A histidine just ahead of a pair of prolines marks the centre of the site considered here on a eukaryotic 4-hydroxyphenylpyruvate dioxygenase, an enzyme of tyrosine breakdown. The binder is a nanobody of 119 residues. All structures and mutational effects described below come from computation rather than experiment.

Target sequence: MSAPVYTGFDHLTFTVSNAKQAASYYATRFGFRHVAYRGLETGSRDVVSHVVQQDKVVFVFESPLQPELRKDMTEDISRRGDAVKDVAFAVSDAETIYKKAVTRGAKSIHPPHEERDEHGSVILATVATYGDVQHTFVERRDYTGVFLPGFVDHKTALRWEDPLELLL

Starting nanobody: QVQLVESGGGLVQAGGSLRLSCAASGSIFSNNTMGWYRQAPGKQRELVAAIDSNGRPYYADSVKGRFTISRDNAKNTVYLQMNSLKPGDTAVYYCNLQRPRLGGGPSYWGQGTQVTVSS

Predicted complex (target, then binder):
Amino acid sequence: MSAPVYTGFDHLTFTVSNAKQAASYYATRFGFRHVAYRGLETGSRDVVSHVVQQDKVVFVFESPLQPELRKDMTEDISRRGDAVKDVAFAVSDAETIYKKAVTRGAKSIHPPHEERDEHGSVILATVATYGDVQHTFVERRDYTGVFLPGFVDHKTALRWEDPLELLL
Amino acid sequence: QVQLVESGGGLVQAGGSLRLSCAASGSIFSNNTMGWYRQAPGKQRELVAAIDSNGRPYYADSVKGRFTISRDNAKNTVYLQMNSLKPGDTAVYYCNLQRPRLGGGPSYWGQGTQVTVSS
Repeated sequence: MSAPVYTGFDHLTFTVSNAKQAASYYATRFGFRHVAYRGLETGSRDVVSHVVQQDKVVFVFESPLQPELRKDMTEDISRRGDAVKDVAFAVSDAETIYKKAVTRGAKSIHPPHEERDEHGSVILATVATYGDVQHTFVERRDYTGVFLPGFVDHKTALRWEDPLELLL
Repeated sequence: QVQLVESGGGLVQAGGSLRLSCAASGSIFSNNTMGWYRQAPGKQRELVAAIDSNGRPYYADSVKGRFTISRDNAKNTVYLQMNSLKPGDTAVYYCNLQRPRLGGGPSYWGQGTQVTVSS
């Protein structure tokens, strides 16, 4: 019987009105590099996500693509503006930490589940305690992708914007 | 838009068994987590069991070893086999379907089905 280990922050997720512009702002003003993308081209029809990073600091900017499908995001943006939605933690055992949190009164937002792609799998779970900020527990195990399952690297995303690639 | 319809609730004596079913219809996402929450009078709704689209289950400690969750992806149906029922299991059981996403995502709820365990 071992205690689960919080090993640090994994990333912050911001809900913003324009994820691409927010990501570009951090890249150009604060030297963050573009790391990963998830959106229409990857099969996400309701949300676009842009990931930027500097050293150990990873920010995810998300925006609704179809406001009617994500009224929660639209209402949150209207009420709070661009704001932190989720503070995610790197953990050794997402299921056990989730269980402890809900036993101590945290609200279950998403029970423990596995997400996978060709680079491996992760276990995720999400809770809320107070206010508008959620916490996602991220158990990365041996995952080797650029960020999380379903994301593509920034270089791949740039090819969808390259006019010469569209002509070939 | 997703609709969830639960069935299988009822009255049962302590030590007995029930099997709950929940069928999802509508625009079902291929990658989802289905599960069961319960709410007793005067208490908060709590997670009982969940199963992701890969078949990986999760159980609350209060039901582990007594309840078994399973799913049939072809029918978009989740099942909860409840054995060795106790009076403390009395609650309205709600089916839930959730998209796997960063920071959570939209979820859908059934109408609930009553389970009553008499002593």

Numbering runs sequentially along each chain and follows no antibody scheme. In the starting model, that histidine, target H110, lies against binder T33 and Q98. The nanobody's CDR2 covers target P111 to E114 and a nearby helix, while CDR3 reaches toward target D46 and F151. Each trial mutates the best design so far, called the parent, and is judged against it.

## Trial 1: Y58T + G103P

The Y58T + G103P mutant is predicted to bind far less avidly than the parent. Binder Y58, in CDR2, normally rests on target E95, Y98, K99 and P112, whereas G103, in CDR3, has no lasting partner. The mutant cannot be placed reliably on the target, so either the missing ring or a stiffened loop could be responsible. Neither mutation is kept.

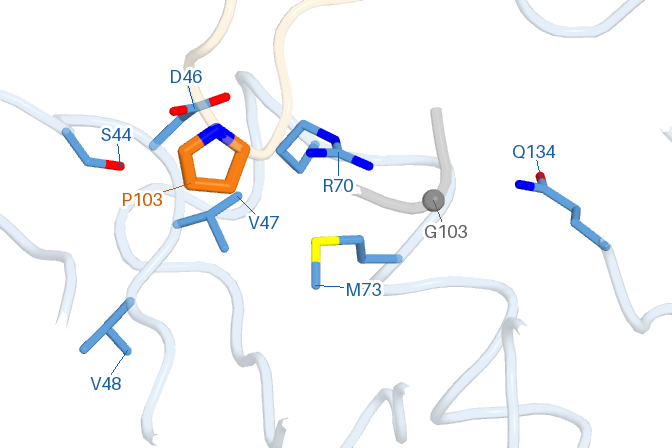
G103P near target D46, V47 and R70, with the variant laid onto the parent's pose, the old residue in gray, the new in orange and the target in blue. Each close-up shows one of several predicted models, with close polar atoms joined by dashes; the description keeps to bonds found in a majority of the models.

## Trial 2: R56K

The R56K variant is dropped, as it is expected to bind less well. In CDR2, R56 forms a salt bridge with target E95 and leans on target I123. Lysine keeps only the latter contact. Its charge is the same, which suggests that the bridge needs the longer reach or the broad guanidinium group of arginine.

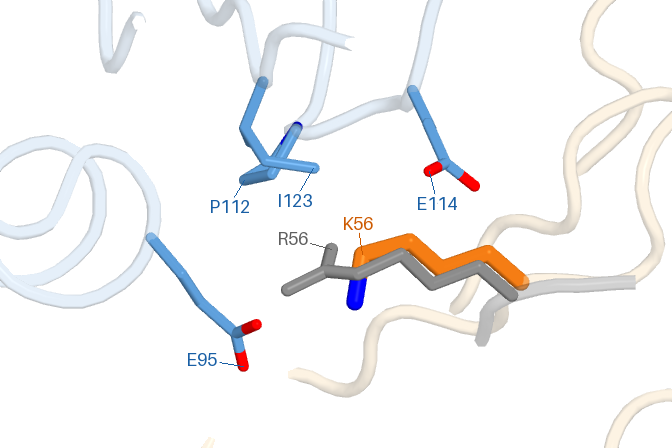
R56K beside target E95 and I123.

## Trial 3: T33K

When T33K is introduced, predicted binding is greatly weakened, and the parent stands. The compact CDR1 threonine sits against target H110, but with lysine there the model finds no dependable binding arrangement. A long, charged side chain probably fits poorly against the histidine ring.

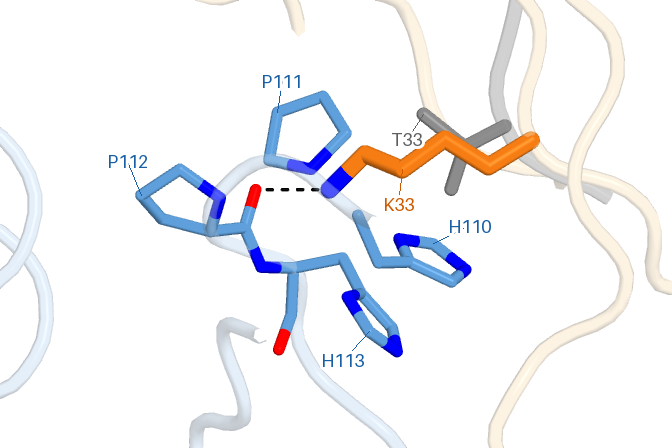
T33K beside target H110, P111, P112 and H113.

## Trial 4: D52N + Y58E

Carrying D52N + Y58E, the binder forms a much weaker modelled interaction, and the pair is discarded. In the parent's CDR2, D52 touches target H113 and hydrogen-bonds to the backbone of target E114. The mutant's position is too uncertain to yield contacts. Replacing binder Y58 with an acid beside target E95 is a plausible cause, although D52N may contribute.

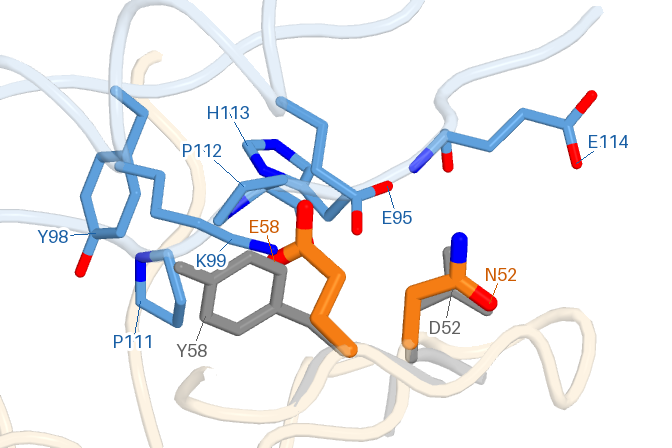
D52N + Y58E laid onto the parent's pose, near target E95, Y98, K99, H113 and E114.

## Trial 5: G103S

Introducing G103S gives an improvement in predicted binding, and this design becomes the parent. Where the CDR3 glycine had no stable contact, the serine's backbone hydrogen-bonds to target R70. Nearby, binder R101 gains a salt bridge with target D86, packing against target H110 and a backbone hydrogen bond to target H113. Serine is less flexible than glycine, so it may act by settling the loop.

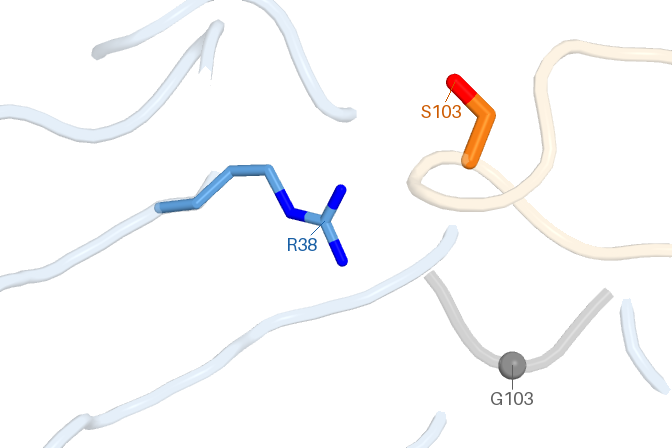
G103S near target R38, with the earlier binder laid onto the new pose.

## Trial 6: F29Q + R99L

The F29Q + R99L mutant is expected to bind more avidly than the parent, and both mutations are carried forward. Position 29, in CDR1, has no regular partner before or after. In CDR3, leucine gives up the arginine's salt bridge to target D46 and its backbone hydrogen bond to target H110, which it now only grazes.

The nanobody shifts, and binder R101 leaves target D86 and H110 to take over the bridge with D46. Binder N54 gains a bond to the backbone of target E114, while binder Q98 loses one to that of target I109. The benefit may come from this resettling, but cannot be assigned to either mutation.

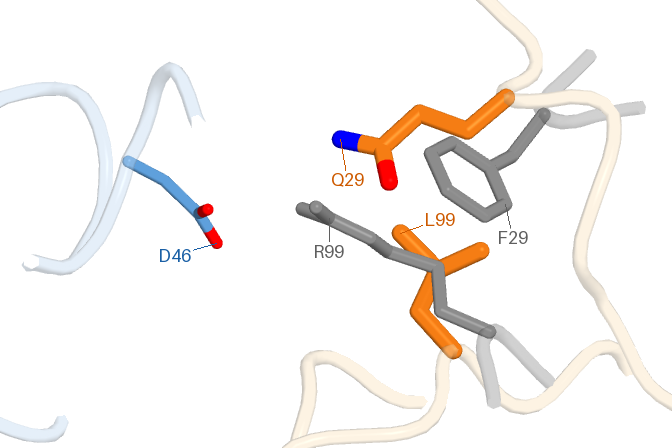
F29Q + R99L, shown with target D46.

## Trial 7: R101L + P106R

The R101L + P106R variant is set aside, with far poorer computed binding. Both positions lie in CDR3. Leucine trades the salt bridge with target D46 for packing on target H110, H113, L124 and T126. The new arginine rests on target R70, as proline did, and adds a hydrogen bond to the backbone of target L69. Elsewhere, binder L102 leaves target V60 and F151, and binder N54 loses its bond to target E114. These losses apparently outweigh the new contacts.

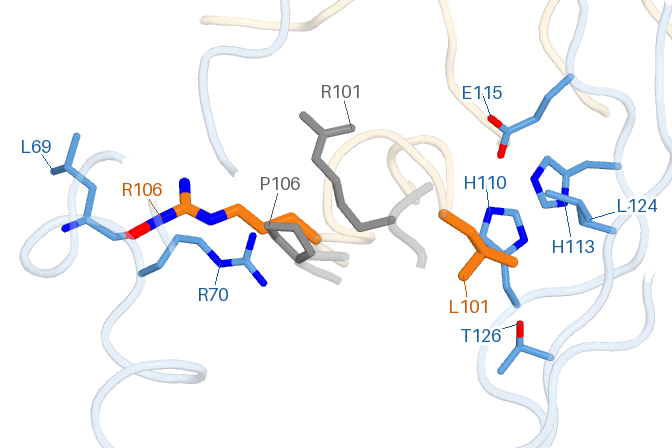
R101L + P106R with target L69, R70, H110, H113, L124 and T126.

## Trial 8: L102R + S103D

When L102R + S103D is introduced into CDR3, modelled binding is weakened, so the parent remains. Binder L102 had nestled among target V60, E62, F147 and F151. Arginine keeps some of this packing and pairs with target E115, but approaches the positive target R38. At binder position 103, aspartate exchanges hydrogen bonds with target E62 for a salt bridge to that same R38. The new charge pairs may not repay the displaced contacts, which include binder R101's bridge to target D46.

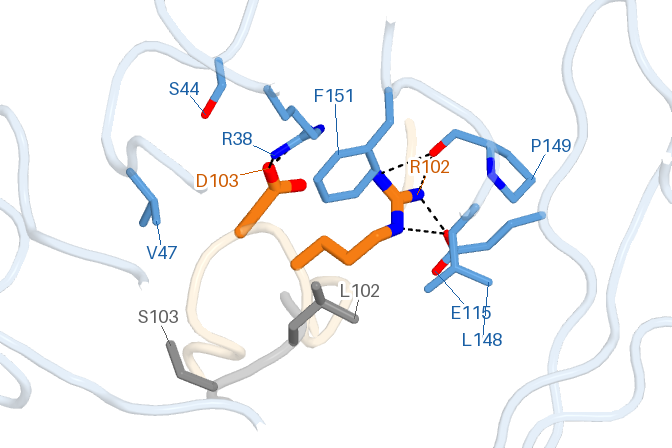
L102R + S103D among target R38, E115, L148, P149 and F151.

## Trial 9: R56K

Carrying R56K, the current binder forms a weaker predicted interaction, and arginine is retained. As in trial 2, lysine touches target I123 but misses the salt bridge with target E95. Binder S103 also loses its backbone hydrogen bond to target E62. The same result in two backgrounds supports a need for arginine's geometry as well as its charge.

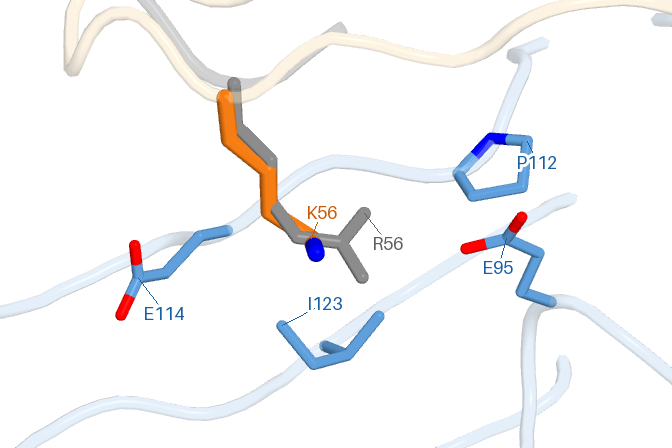
R56K with target E95, P112, E114 and I123.

## Trial 10: Y58L + G105H

Introducing Y58L + G105H brings a steep decline in computed binding, and neither is adopted. Leucine touches the same target residues as the CDR2 tyrosine, although it offers no flat ring or hydroxyl. In CDR3, histidine loses the glycine's faint contact with target R70. Packing of binder L47 on target P111 and of binder D61 on target K99 disappears, as does binder R101's bridge to target D46. Either mutation could underlie this wider loosening.

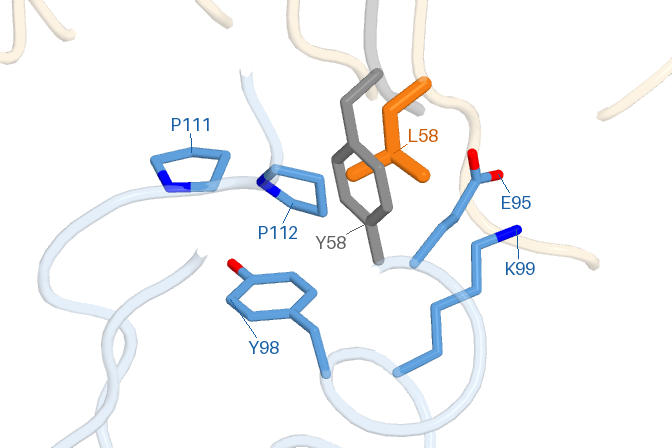
Y58L against target E95, Y98, K99 and P112.

## Trial 11: P100I

The P100I mutant is predicted to bind less avidly than the parent and is not kept. The CDR3 proline touches target E115. Isoleucine preserves this contact and adds target H110 and H113, while binder T33 gains a hydrogen bond to H110. The contacts therefore do not explain the decline, though proline's ring may help to hold the loop in shape.

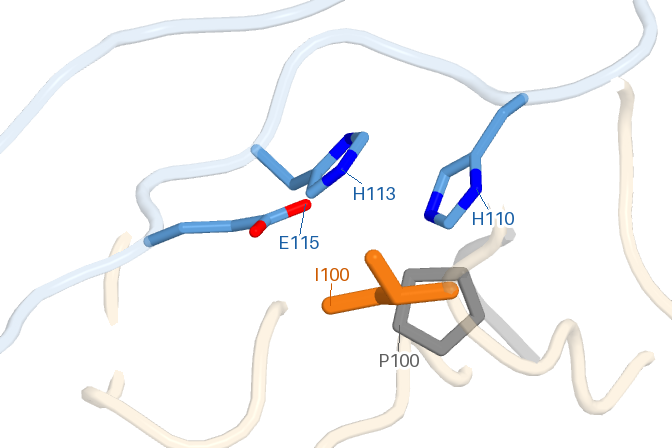
P100I beside target H110, H113 and E115.

## Trial 12: Y59L + P106R

The Y59L + P106R variant is kept as the new parent, being predicted to bind better. In CDR2, Y59 only brushed target K99, and leucine has no persistent contact. Binder R106 again lies on target R70, despite their like charges, and bonds to the backbone of target L69.

The nanobody repositions, gaining hydrogen bonds from its S27, T33 and Y37 to target R45, H110 and the S108 backbone, respectively, while binder R101 releases target D46. P106R is not isolated here, but its presence in an improved design points to R101L as the likelier liability in trial 7.

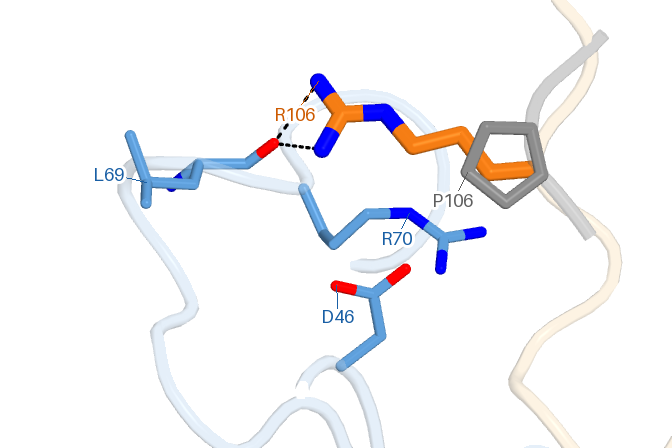
P106R beside target D46, L69 and R70.

## Trial 13: R106E

When R106E is introduced, expected binding is sharply weakened, and arginine stays. Glutamate might seem a natural partner for target R70, yet it ends up near the acidic target D46, with the contacts to target L69 and R70 gone. Binder T33 and Y37 also lose their newly gained hydrogen bonds. Repulsion and lost packing probably both count, so the charge of one neighbour is a poor guide to this position.

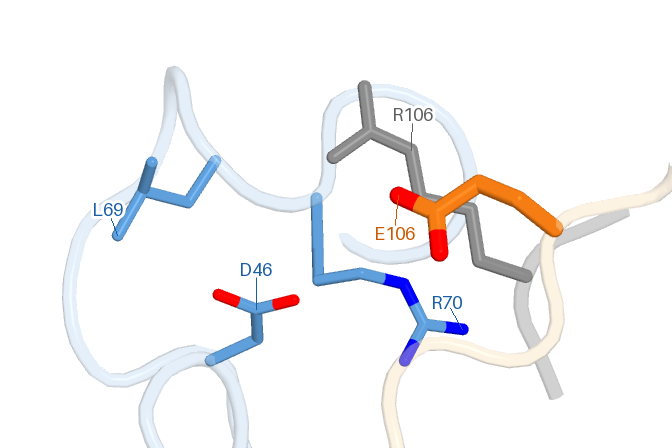
R106E with target D46, L69 and R70.

## Trial 14: Y58W + L102H

Carrying Y58W + L102H, the binder forms a far weaker computed interaction, and the pair is rejected. Tryptophan keeps the tyrosine's neighbours. In CDR3, histidine lies against target R38 and E115, whereas leucine touched target L148 and bonded through its backbone to R38. The CDR1 hydrogen bonds to target R45, H110 and E115 all vanish, suggesting that one or both new rings disturb the nanobody's seating.

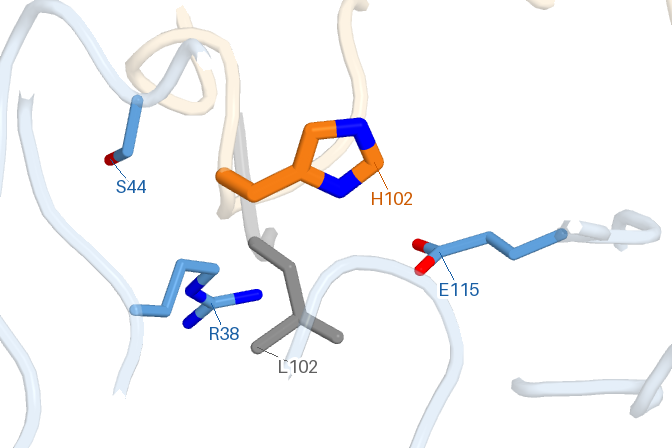
L102H near target R38, S44 and E115, with the parent laid onto the new pose.

## Trial 15: T33Y + R106K

Introducing T33Y + R106K produces a large decline in predicted binding, leaving the parent in place. The CDR1 tyrosine extends to target H113 and the E114 backbone, but lacks threonine's hydrogen bond to target H110. The CDR3 lysine touches target R70 without bonding to target L69. Binder L47 and A50 also lose contact with target Y98 and P111, respectively. The bulky ring may prop the surfaces apart, although the two effects are not separated.

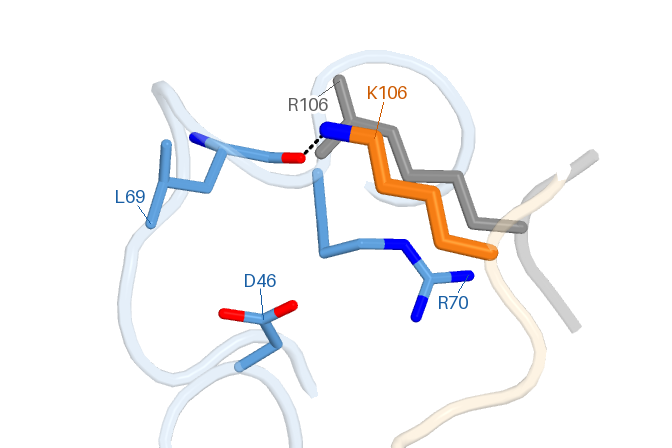
R106K near target D46, L69 and R70.

## Trial 16: N54F + Y58R

The N54F + Y58R mutant is expected to bind much less avidly and goes no further. In the parent's CDR2, N54 bonds to the backbone of target E114 and touches target R116. No trustworthy complex emerges for the mutant. Phenylalanine's side chain cannot supply that bond, and arginine would replace an aromatic ring with a positive charge near target K99, so both mutations are suspect.

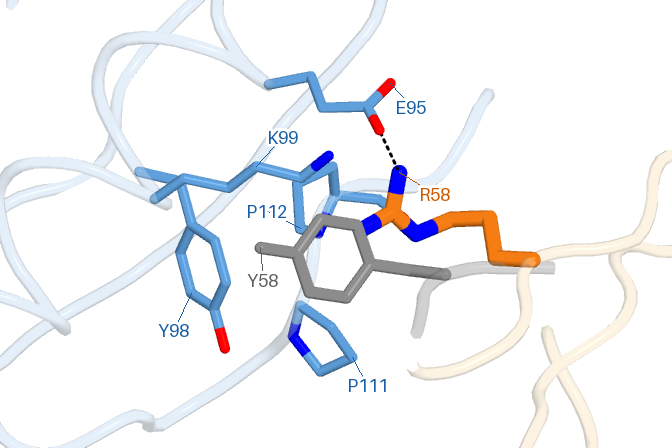
Y58R with target E95, Y98, K99 and P112.

## Trial 17: Q98Y + L99V

The Q98Y + L99V variant is dropped for poorer modelled binding. At the start of CDR3, tyrosine meets target I109 and H110 as glutamine did, while valine loses leucine's glancing contacts. Binder R101 regains target D46, but hydrogen bonds from binder S27, N31 and Y37 to target R45, E115 and the S108 backbone are lost. The cost seems to arise away from the mutated residues.

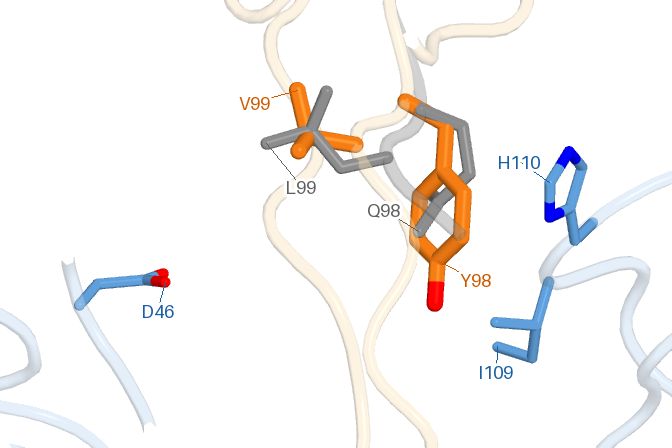
Q98Y + L99V beside target D46, I109 and H110.

## Trial 18: R101T

When R101T is introduced, predicted binding is weakened, and the mutation is not retained. In this parent, the CDR3 arginine bridges to target E62 and lies against target D86, though near the positive target K85. Threonine offers only a hydrogen bond to target T126, and binder T33 and Y37 lose bonds to target H110 and the S108 backbone. A long cation appears better suited to the surrounding acids.

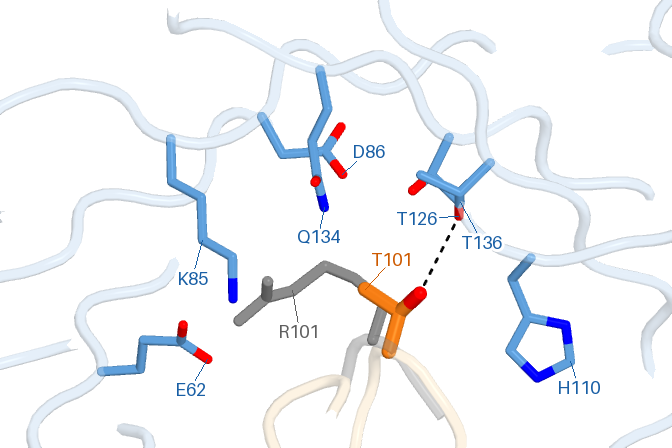
R101T among target E62, K85, D86 and T126.

## The final design and the site's preferences

The best design is that of trial 12, which carries F29Q + Y59L + R99L + G103S + P106R. It is predicted to bind far better than the starting nanobody, and its interface is modelled with confidence.

Final sequence: QVQLVESGGGLVQAGGSLRLSCAASGSIQSNNTMGWYRQAPGKQRELVAAIDSNGRPYLADSVKGRFTISRDNAKNTVYLQMNSLKPGDTAVYYCNLQLPRLSGGRSYWGQGTQVTVSS

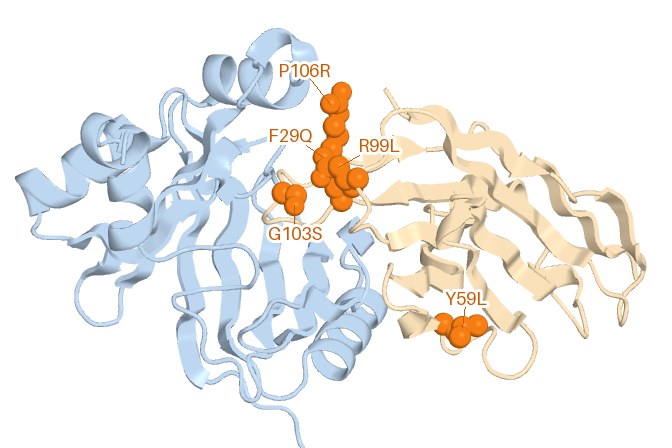
The final complex, with the target in pale blue, the binder in pale orange and the side chains that differ from the start as orange spheres.

At the centre of the site, the predictions favor a small polar residue, binder T33, against target H110, with the nonpolar binder L47 and A50 covering target P111. Exposed target backbone is met by hydrogen-bonding side chains: binder Y37 at target S108, and binder D52 and N54 at target E114. Of these, Y37, L47 and A50 were never varied.

Along the target helix, the models prefer arginine at binder position 56 to reach target E95, and tyrosine at 58 to lie between the helix and target P112. Every design lacking that tyrosine fares far worse, although each also carries a second mutation.

In CDR3, the predictions favor proline at 100, arginine at 101 for the target's acids, serine over glycine at 103, and arginine at 106 for target L69 and R70. Leucine at binder position 102 is supported less directly, by paired mutations. The binder changes they argue against are lysine at 56, an acid at 106, long or bulky side chains at 33, and substitutions that add local contacts at the expense of hydrogen bonds elsewhere in the interface.